The target is a BFN domain-containing protein from Candidatus Tectomicrobia.

Target sequence: MRKVKIDAVLFDQSKGAAVVTLVEEDGERILPIFIGIPEGMTIFRELNRTASPRPLLHDLIQTILQGLHTRLEKVIVDAMSDTTFYARLYLRQHEALVVADARPSDAVALAIKFQAPIYVSEEVLEAAGRRADHAVPEETASRPPRPRREETSEEDIHSWLENLRPEDFADPQ

Starting minibinder sequence: SARGYRIMFIIKFLLSDPDVEVVADVEFLKDILKALKRLLKENSENKKLKKILEKAIKRVEKEIKERE

The predicted pose of the binder on its target:
Amino acid sequence: MRKVKIDAVLFDQSKGAAVVTLVEEDGERILPIFIGIPEGMTIFRELNRTASPRPLLHDLIQTILQGLHTRLEKVIVDAMSDTTFYARLYLRQHEALVVADARPSDAVALAIKFQAPIYVSEEVLEAAGRRADHAVPEETASRPPRPRREETSEEDIHSWLENLRPEDFADPQ
Amino acid sequence: SARGYRIMFIIKFLLSDPDVEVVADVEFLKDILKALKRLLKENSENKKLKKILEKAIKRVEKEIKERE
């Protein structure tokens, strides 16, 4: 298990999607989790501690668990299949331990709300690193050169974006 | 490295859609801003890229101000 923290939340309203990025605290790996806008807004609200005039579902969950003298001990993001990430909530009531399945977005939001540690299995981090490489068009034997200083006549913005590399952004500082 | 990948991932989102918003730690947002300004210098003769980069810079600058 590797301990992670939330790095950023991105909202792409035109595609109706959000991404939460988890970064390994003692390493260099990241895990992007693709979620819906409502799920992203829930995580965003918890990060900013934004009060809502209406009770939200995660606020209700906190009230219920507190009333049952139950704390969230930790959250683990794990894989049940090669394409789907699942999360587990480790709930402690006195000496009893209850493990509940949850969506990663809900688990992350509850972890922030309860100030509980977030862990990711080694298997997920290894798979996510391979998925990050797959998202970059690395399979091309000859990589197209980046557009230089000339005006792009073919509307090659998408091609230019796909050719960006992590090495281009390594800050020696 | 994870730093380079983190920055690249955010920039790809910011530049793919003018409506993308990013929420992150202020120091990380400043790193993203530095990278965008570097890309703008490198691509200043490409009119379409320049315009997109300038818009992204303004969005990140706004987000930094809101969190400071």

All structures and outcomes described here are computed predictions, not measurements from an assay.

Under E45D, the predicted affinity of the binder does not move appreciably. In the starting design, E45 lies in the loop between the binder's second and third helices and rests against target R149. Aspartate keeps the negative charge on a shorter side chain and makes no lasting contact with the target, which suggests that the contact with R149 contributes little. The starting design remains the template, the best design so far and the one on which the next edit is made.

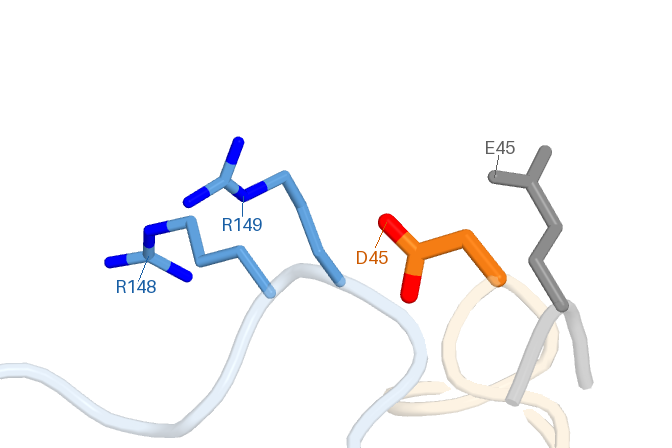
E45D near target R148 and R149, with the old side chain in gray, the new one in orange and the target's residues in blue. The close-ups each come from a single predicted structure, whose polar contacts are dashed; some don't hold up in repeat predictions, and the text doesn't count them.

R59I yields a binder that is predicted to grip the target more firmly than the template does. Neither arginine nor isoleucine at this position in the third helix is in steady contact with the target, so the effect is presumably indirect. Elsewhere, binder D19 gains a backbone hydrogen bond with target Q13, binder D17 comes to rest against target D12, and binder F13 exchanges target F34 for target F11. These shifts may reflect a better seating of the binder, though how the edit would cause them is unclear. R59I is carried forward.

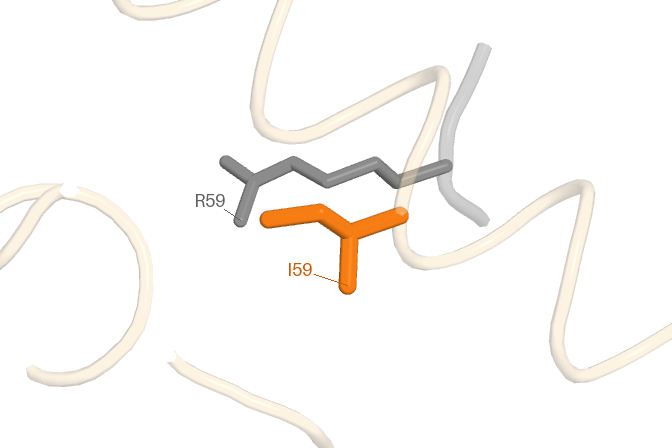
R59I, with no target residue close enough to be drawn.

For M8L, the computed binding is essentially unaltered. From the first helix, leucine lies against the same target residues as methionine: L164, R165, P166 and F169. This largely nonpolar patch appears to accept either hydrophobic side chain. Binder R3, K12 and D19 lose their packing against target P172, L164 and Q13, respectively, at no evident cost. The template keeps M8.

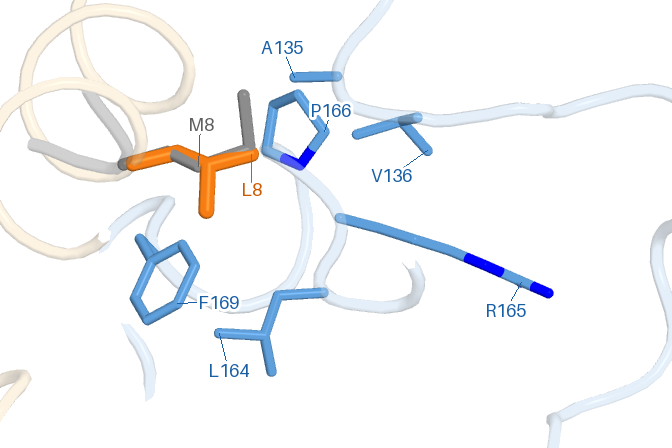
M8L among target A135, V136, L164, R165, P166 and F169.

The E63I variant seems, by prediction, to bind far less strongly than the template. E63, in the third helix, only grazes target F44, and with isoleucine the binder can no longer be placed on the target with confidence. So faint a contact does not explain so large a loss. The β-branched residue may disturb the helix or its packing within the binder, but this is conjecture. E63 is retained.

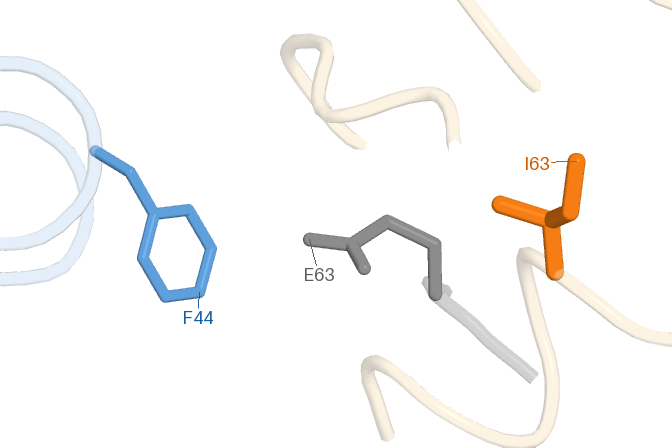
E63I beside target F44.

Where L49R is made, the binder's predicted affinity is roughly preserved. L49, in the third helix, sits against target I157 and W160. Arginine maintains these contacts, plausibly through the aliphatic part of its side chain, and adds a salt bridge to target D156. Target W160 also gains binder I52 and L53 as neighbours while losing binder L39. The new ion pair brings no net benefit, perhaps because it only offsets the cost of placing a charge beside nonpolar residues. The template is unchanged.

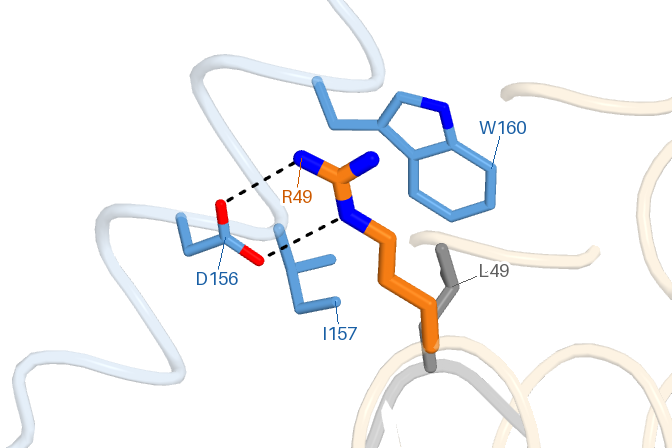
L49R with target D156, I157 and W160.

Our model estimates that A24L greatly diminishes binding. A24 immediately follows the binder's strand, which pairs with a strand of the target, and it nestles against target A8. With leucine, no reliable arrangement of the complex emerges. A meeting of alanines implies a close approach of the backbones, and there is probably no room for a larger side chain. The edit is discarded.

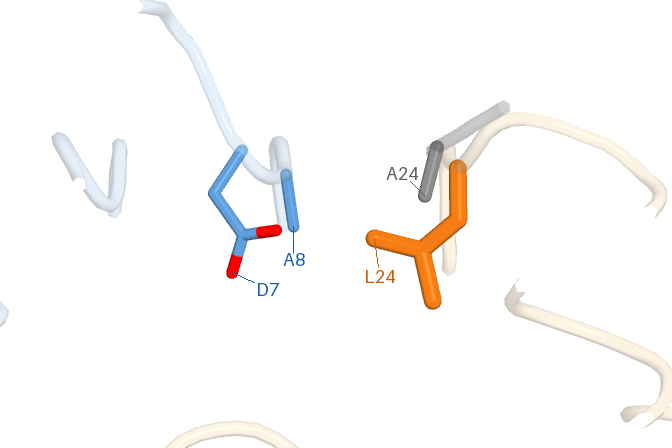
A24L next to target D7 and A8.

Under V23A, the predicted affinity falls steeply. Binder V23 belongs to the paired strand, where it makes a backbone hydrogen bond with target V9 and sets its side chain against target F44. The alanine variant has no dependable placement on the target. Alanine could make the same backbone bond, but it offers less hydrophobic surface and favors strand conformations less than valine does, and either difference could account for the loss. The template keeps valine.

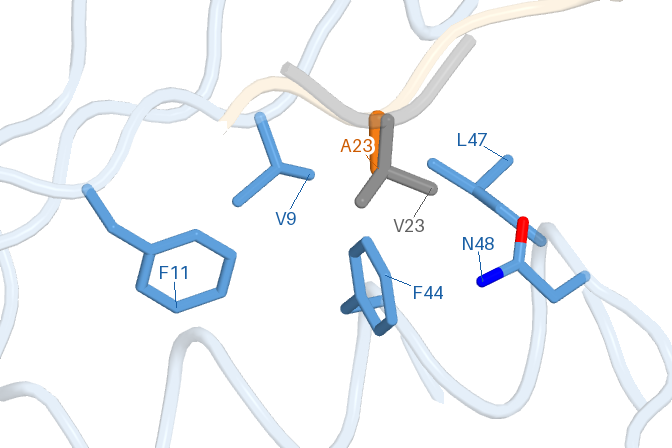
V23A with target V9, F11, F44, L47 and N48.

D19Y yields a binder expected to hold the target much less firmly than the template does. D19, in the loop leading into the binder's strand, touches target Q13 and forms a backbone hydrogen bond with it. With tyrosine, the binder's position on the target becomes uncertain. Aspartate is well suited to turns, so a bulky aromatic replacement may distort the loop that presents this bond. D19 stays.

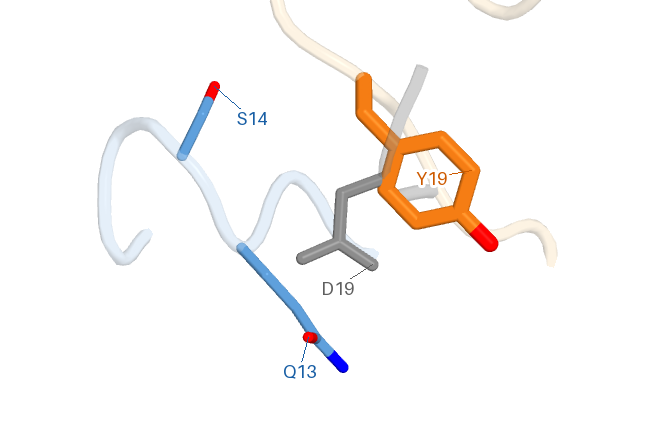
D19Y near target Q13 and S14.

For V23F, the computed binding is much tighter. Phenylalanine preserves the backbone hydrogen bond with target V9 and the contact with target F44, and it also reaches target F11. Elsewhere, binder Y5 gains a contact with target I30. The ring probably fills hydrophobic space beside these aromatic target residues that valine leaves open. This reading also fits V23A, since predicted binding improves with side-chain size from alanine through valine to phenylalanine. V23F joins R59I in the template.

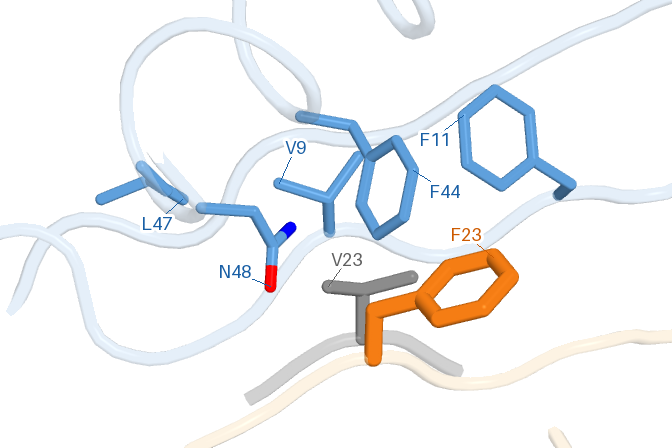
V23F with target V9, F11, F44, L47 and N48.

In the prediction, the A2E variant appears to bind less strongly than the template. A2, at the start of the first helix, lies against target E28. Glutamate keeps that contact but brings its own negative charge close to the target's carboxylate, and the resulting repulsion is the likely cause of the loss. The edit is not adopted.

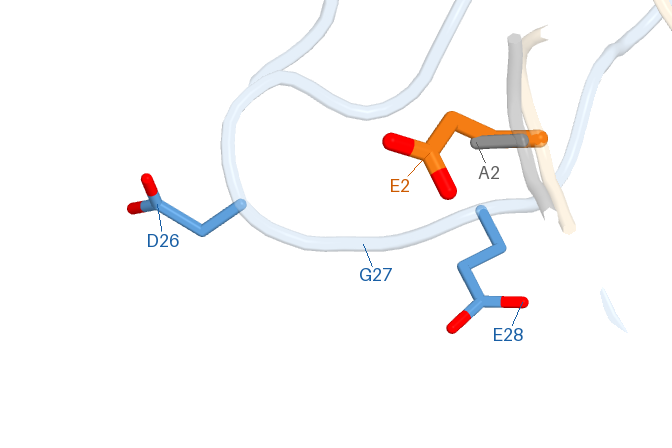
A2E facing target D26, G27 and E28.

Where R6A is made, the predicted affinity drops sharply. Binder R6 extends from the first helix to form a salt bridge with target D7, and it also lies against target I30. Alanine can supply neither the charge nor the reach, and the variant has no well-defined position on the target. The salt bridge is probably important, although this edit cannot separate its contribution from that of the packing. R6 is retained.

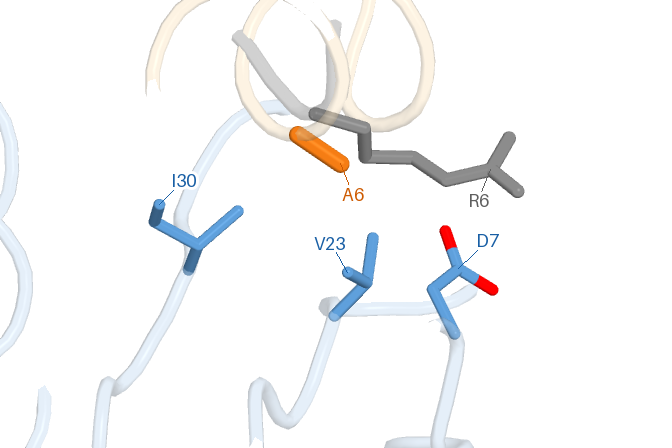
R6A with target D7, V23 and I30.

The model estimates that L39W weakens binding severely. L39, in the second helix, contacts W160 and F169 in the target's helical C-terminal region. With tryptophan, no trustworthy complex is obtained. An aromatic residue might seem a natural partner for these rings, but the space that suits leucine is probably too confined for a rigid indole. The template keeps L39.

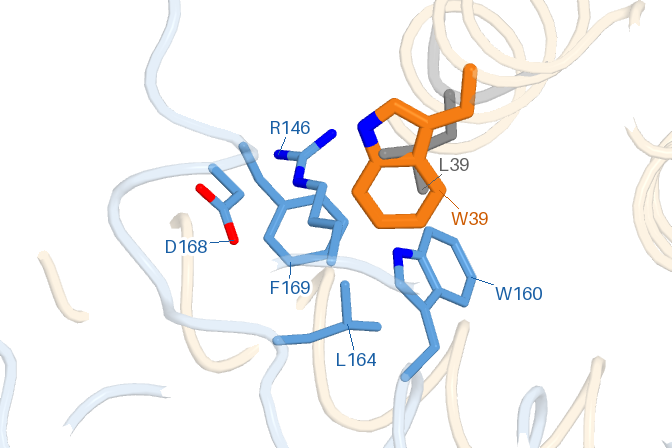
L39W among target R146, W160, L164, D168 and F169.

Under F9Y, the expected affinity stays about level. F9, in the first helix, covers target L10, V19, T21 and P32. Tyrosine retains these contacts except for V19, and it adds target P137. Meanwhile, binder Y5 gains a hydrogen bond to the backbone of target A132, and binder R6 loses contact with target I30. The site seems to tolerate the added hydroxyl without rewarding it, and F9 stays in the template.

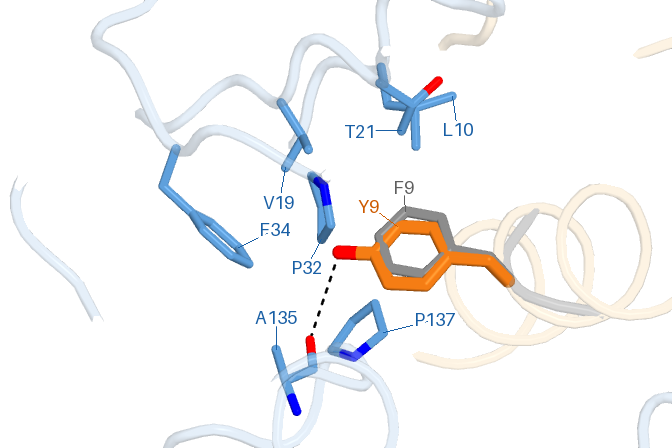
F9Y with target L10, V19, T21, P32, F34, A135 and P137.

P18E yields a binder with a firmer predicted grip on the target than the template has. Position 18 lies in the loop between the first helix and the strand, and neither proline nor glutamate engages the target consistently, so the contacts do not explain the gain. One possibility is that removing proline's backbone constraint lets the adjacent D19 and the strand settle more favorably. P18E is carried forward alongside R59I and V23F.

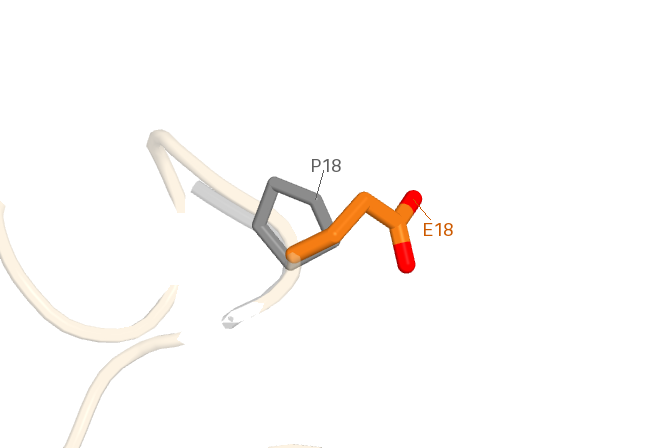
P18E, with no target residue near enough to be shown.

For A2S, the computed binding is much the same as the template's. Serine rests against target E28 just as alanine does. Together with A2E, this suggests that the position accepts a small polar group, and that the trouble with glutamate lies in its charge, possibly compounded by its length. The template keeps A2.

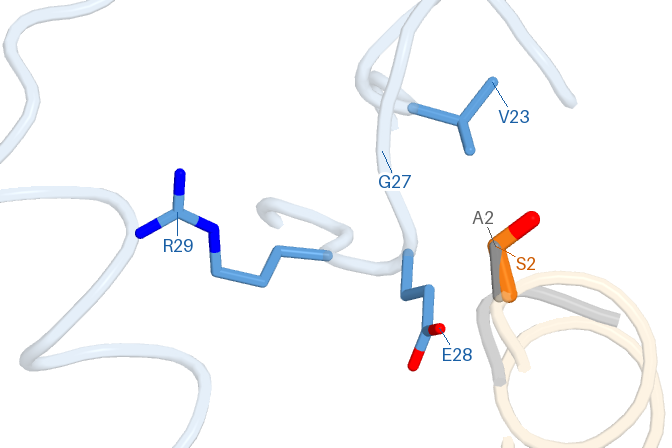
A2S near target V23, G27, E28 and R29.

The E21F variant is predicted to bind about as strongly as the template. In the binder's strand, E21 makes a backbone hydrogen bond with target F11. Phenylalanine keeps this bond and adds side-chain contacts with target F11 and F44. However, binder F23 shifts away from target F11 toward target L47 and N48, and binder R67 loses its hydrogen bond to that asparagine. The new ring may simply compete for surface that F23 already covers. The edit is not kept.

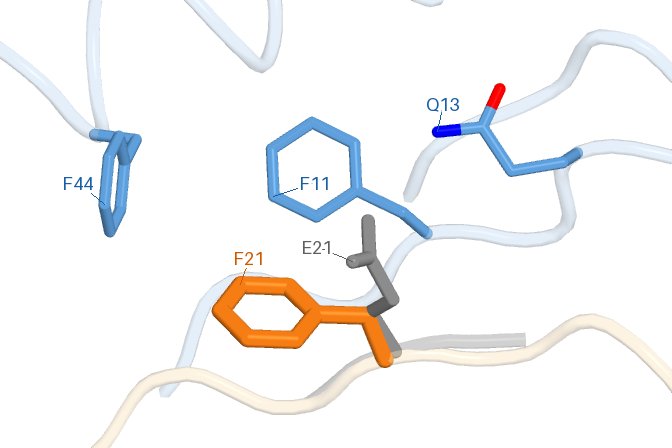
E21F with target F11, Q13 and F44.

Where S44E is made, the predicted affinity holds about steady. Binder position 44, in the loop between the second and third helices, has no persistent contact with the target as either serine or glutamate. As with the adjacent E45D, the result suggests that this stretch matters little to the interface. The template is unchanged.

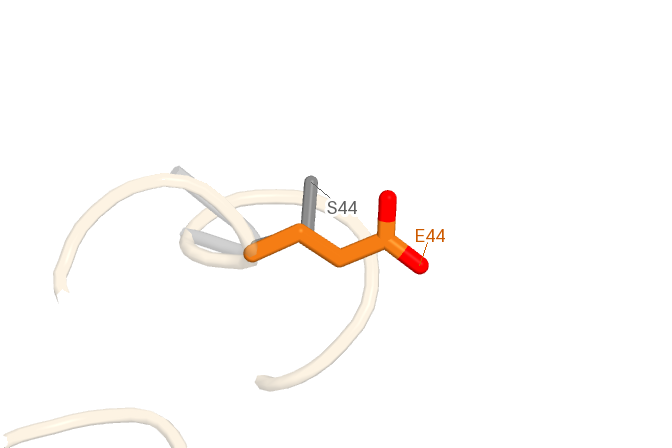
S44E, with no target residue within drawing range.

The best design overall combines P18E, V23F and R59I, and it is predicted to bind far more strongly than the starting design, with a confidently modelled interface.

Final sequence: SARGYRIMFIIKFLLSDEDVEVFADVEFLKDILKALKRLLKENSENKKLKKILEKAIKIVEKEIKERE

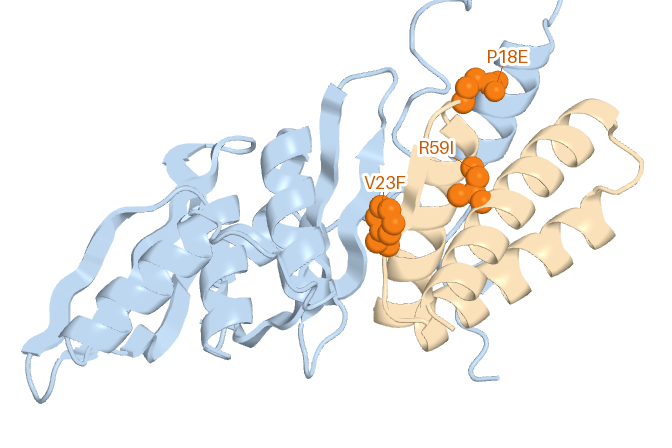
The whole final complex, with the target in pale blue, the binder in pale orange and the side chains that differ from the start as orange spheres.

The predictions favor a binder that pairs with the target's strand, through backbone hydrogen bonds from binder D19, E21 and F23 to target Q13, F11 and V9. Along this edge, they favor aspartate over tyrosine at position 19, a large aromatic side chain at 23 against target F11 and F44, and a small one at 24 against target A8. In the first helix, they favor arginine at 6 opposite target D7, either phenylalanine or tyrosine at 9 over target L10, T21 and P32, and a small uncharged residue at 2 beside target E28.

The target's C-terminal region appears to suit aliphatic side chains: methionine or leucine at binder position 8 against target L164, P166 and F169, and leucine at 39 against target W160 and F169. At binder position 49, leucine and arginine do about equally well against target I157 and W160. Away from direct contact, glutamate at 18 and isoleucine at 59 are favored, for reasons that remain uncertain.

The predictions argue against a negative charge facing target E28, against shortening binder residues 6 or 23 to alanine, against added bulk at 19, 24 or 39, and against isoleucine in place of binder E63. Extra contacts alone are no guarantee of tighter predicted binding, since neither a salt bridge from position 49 nor an additional ring at position 21 improves on the template.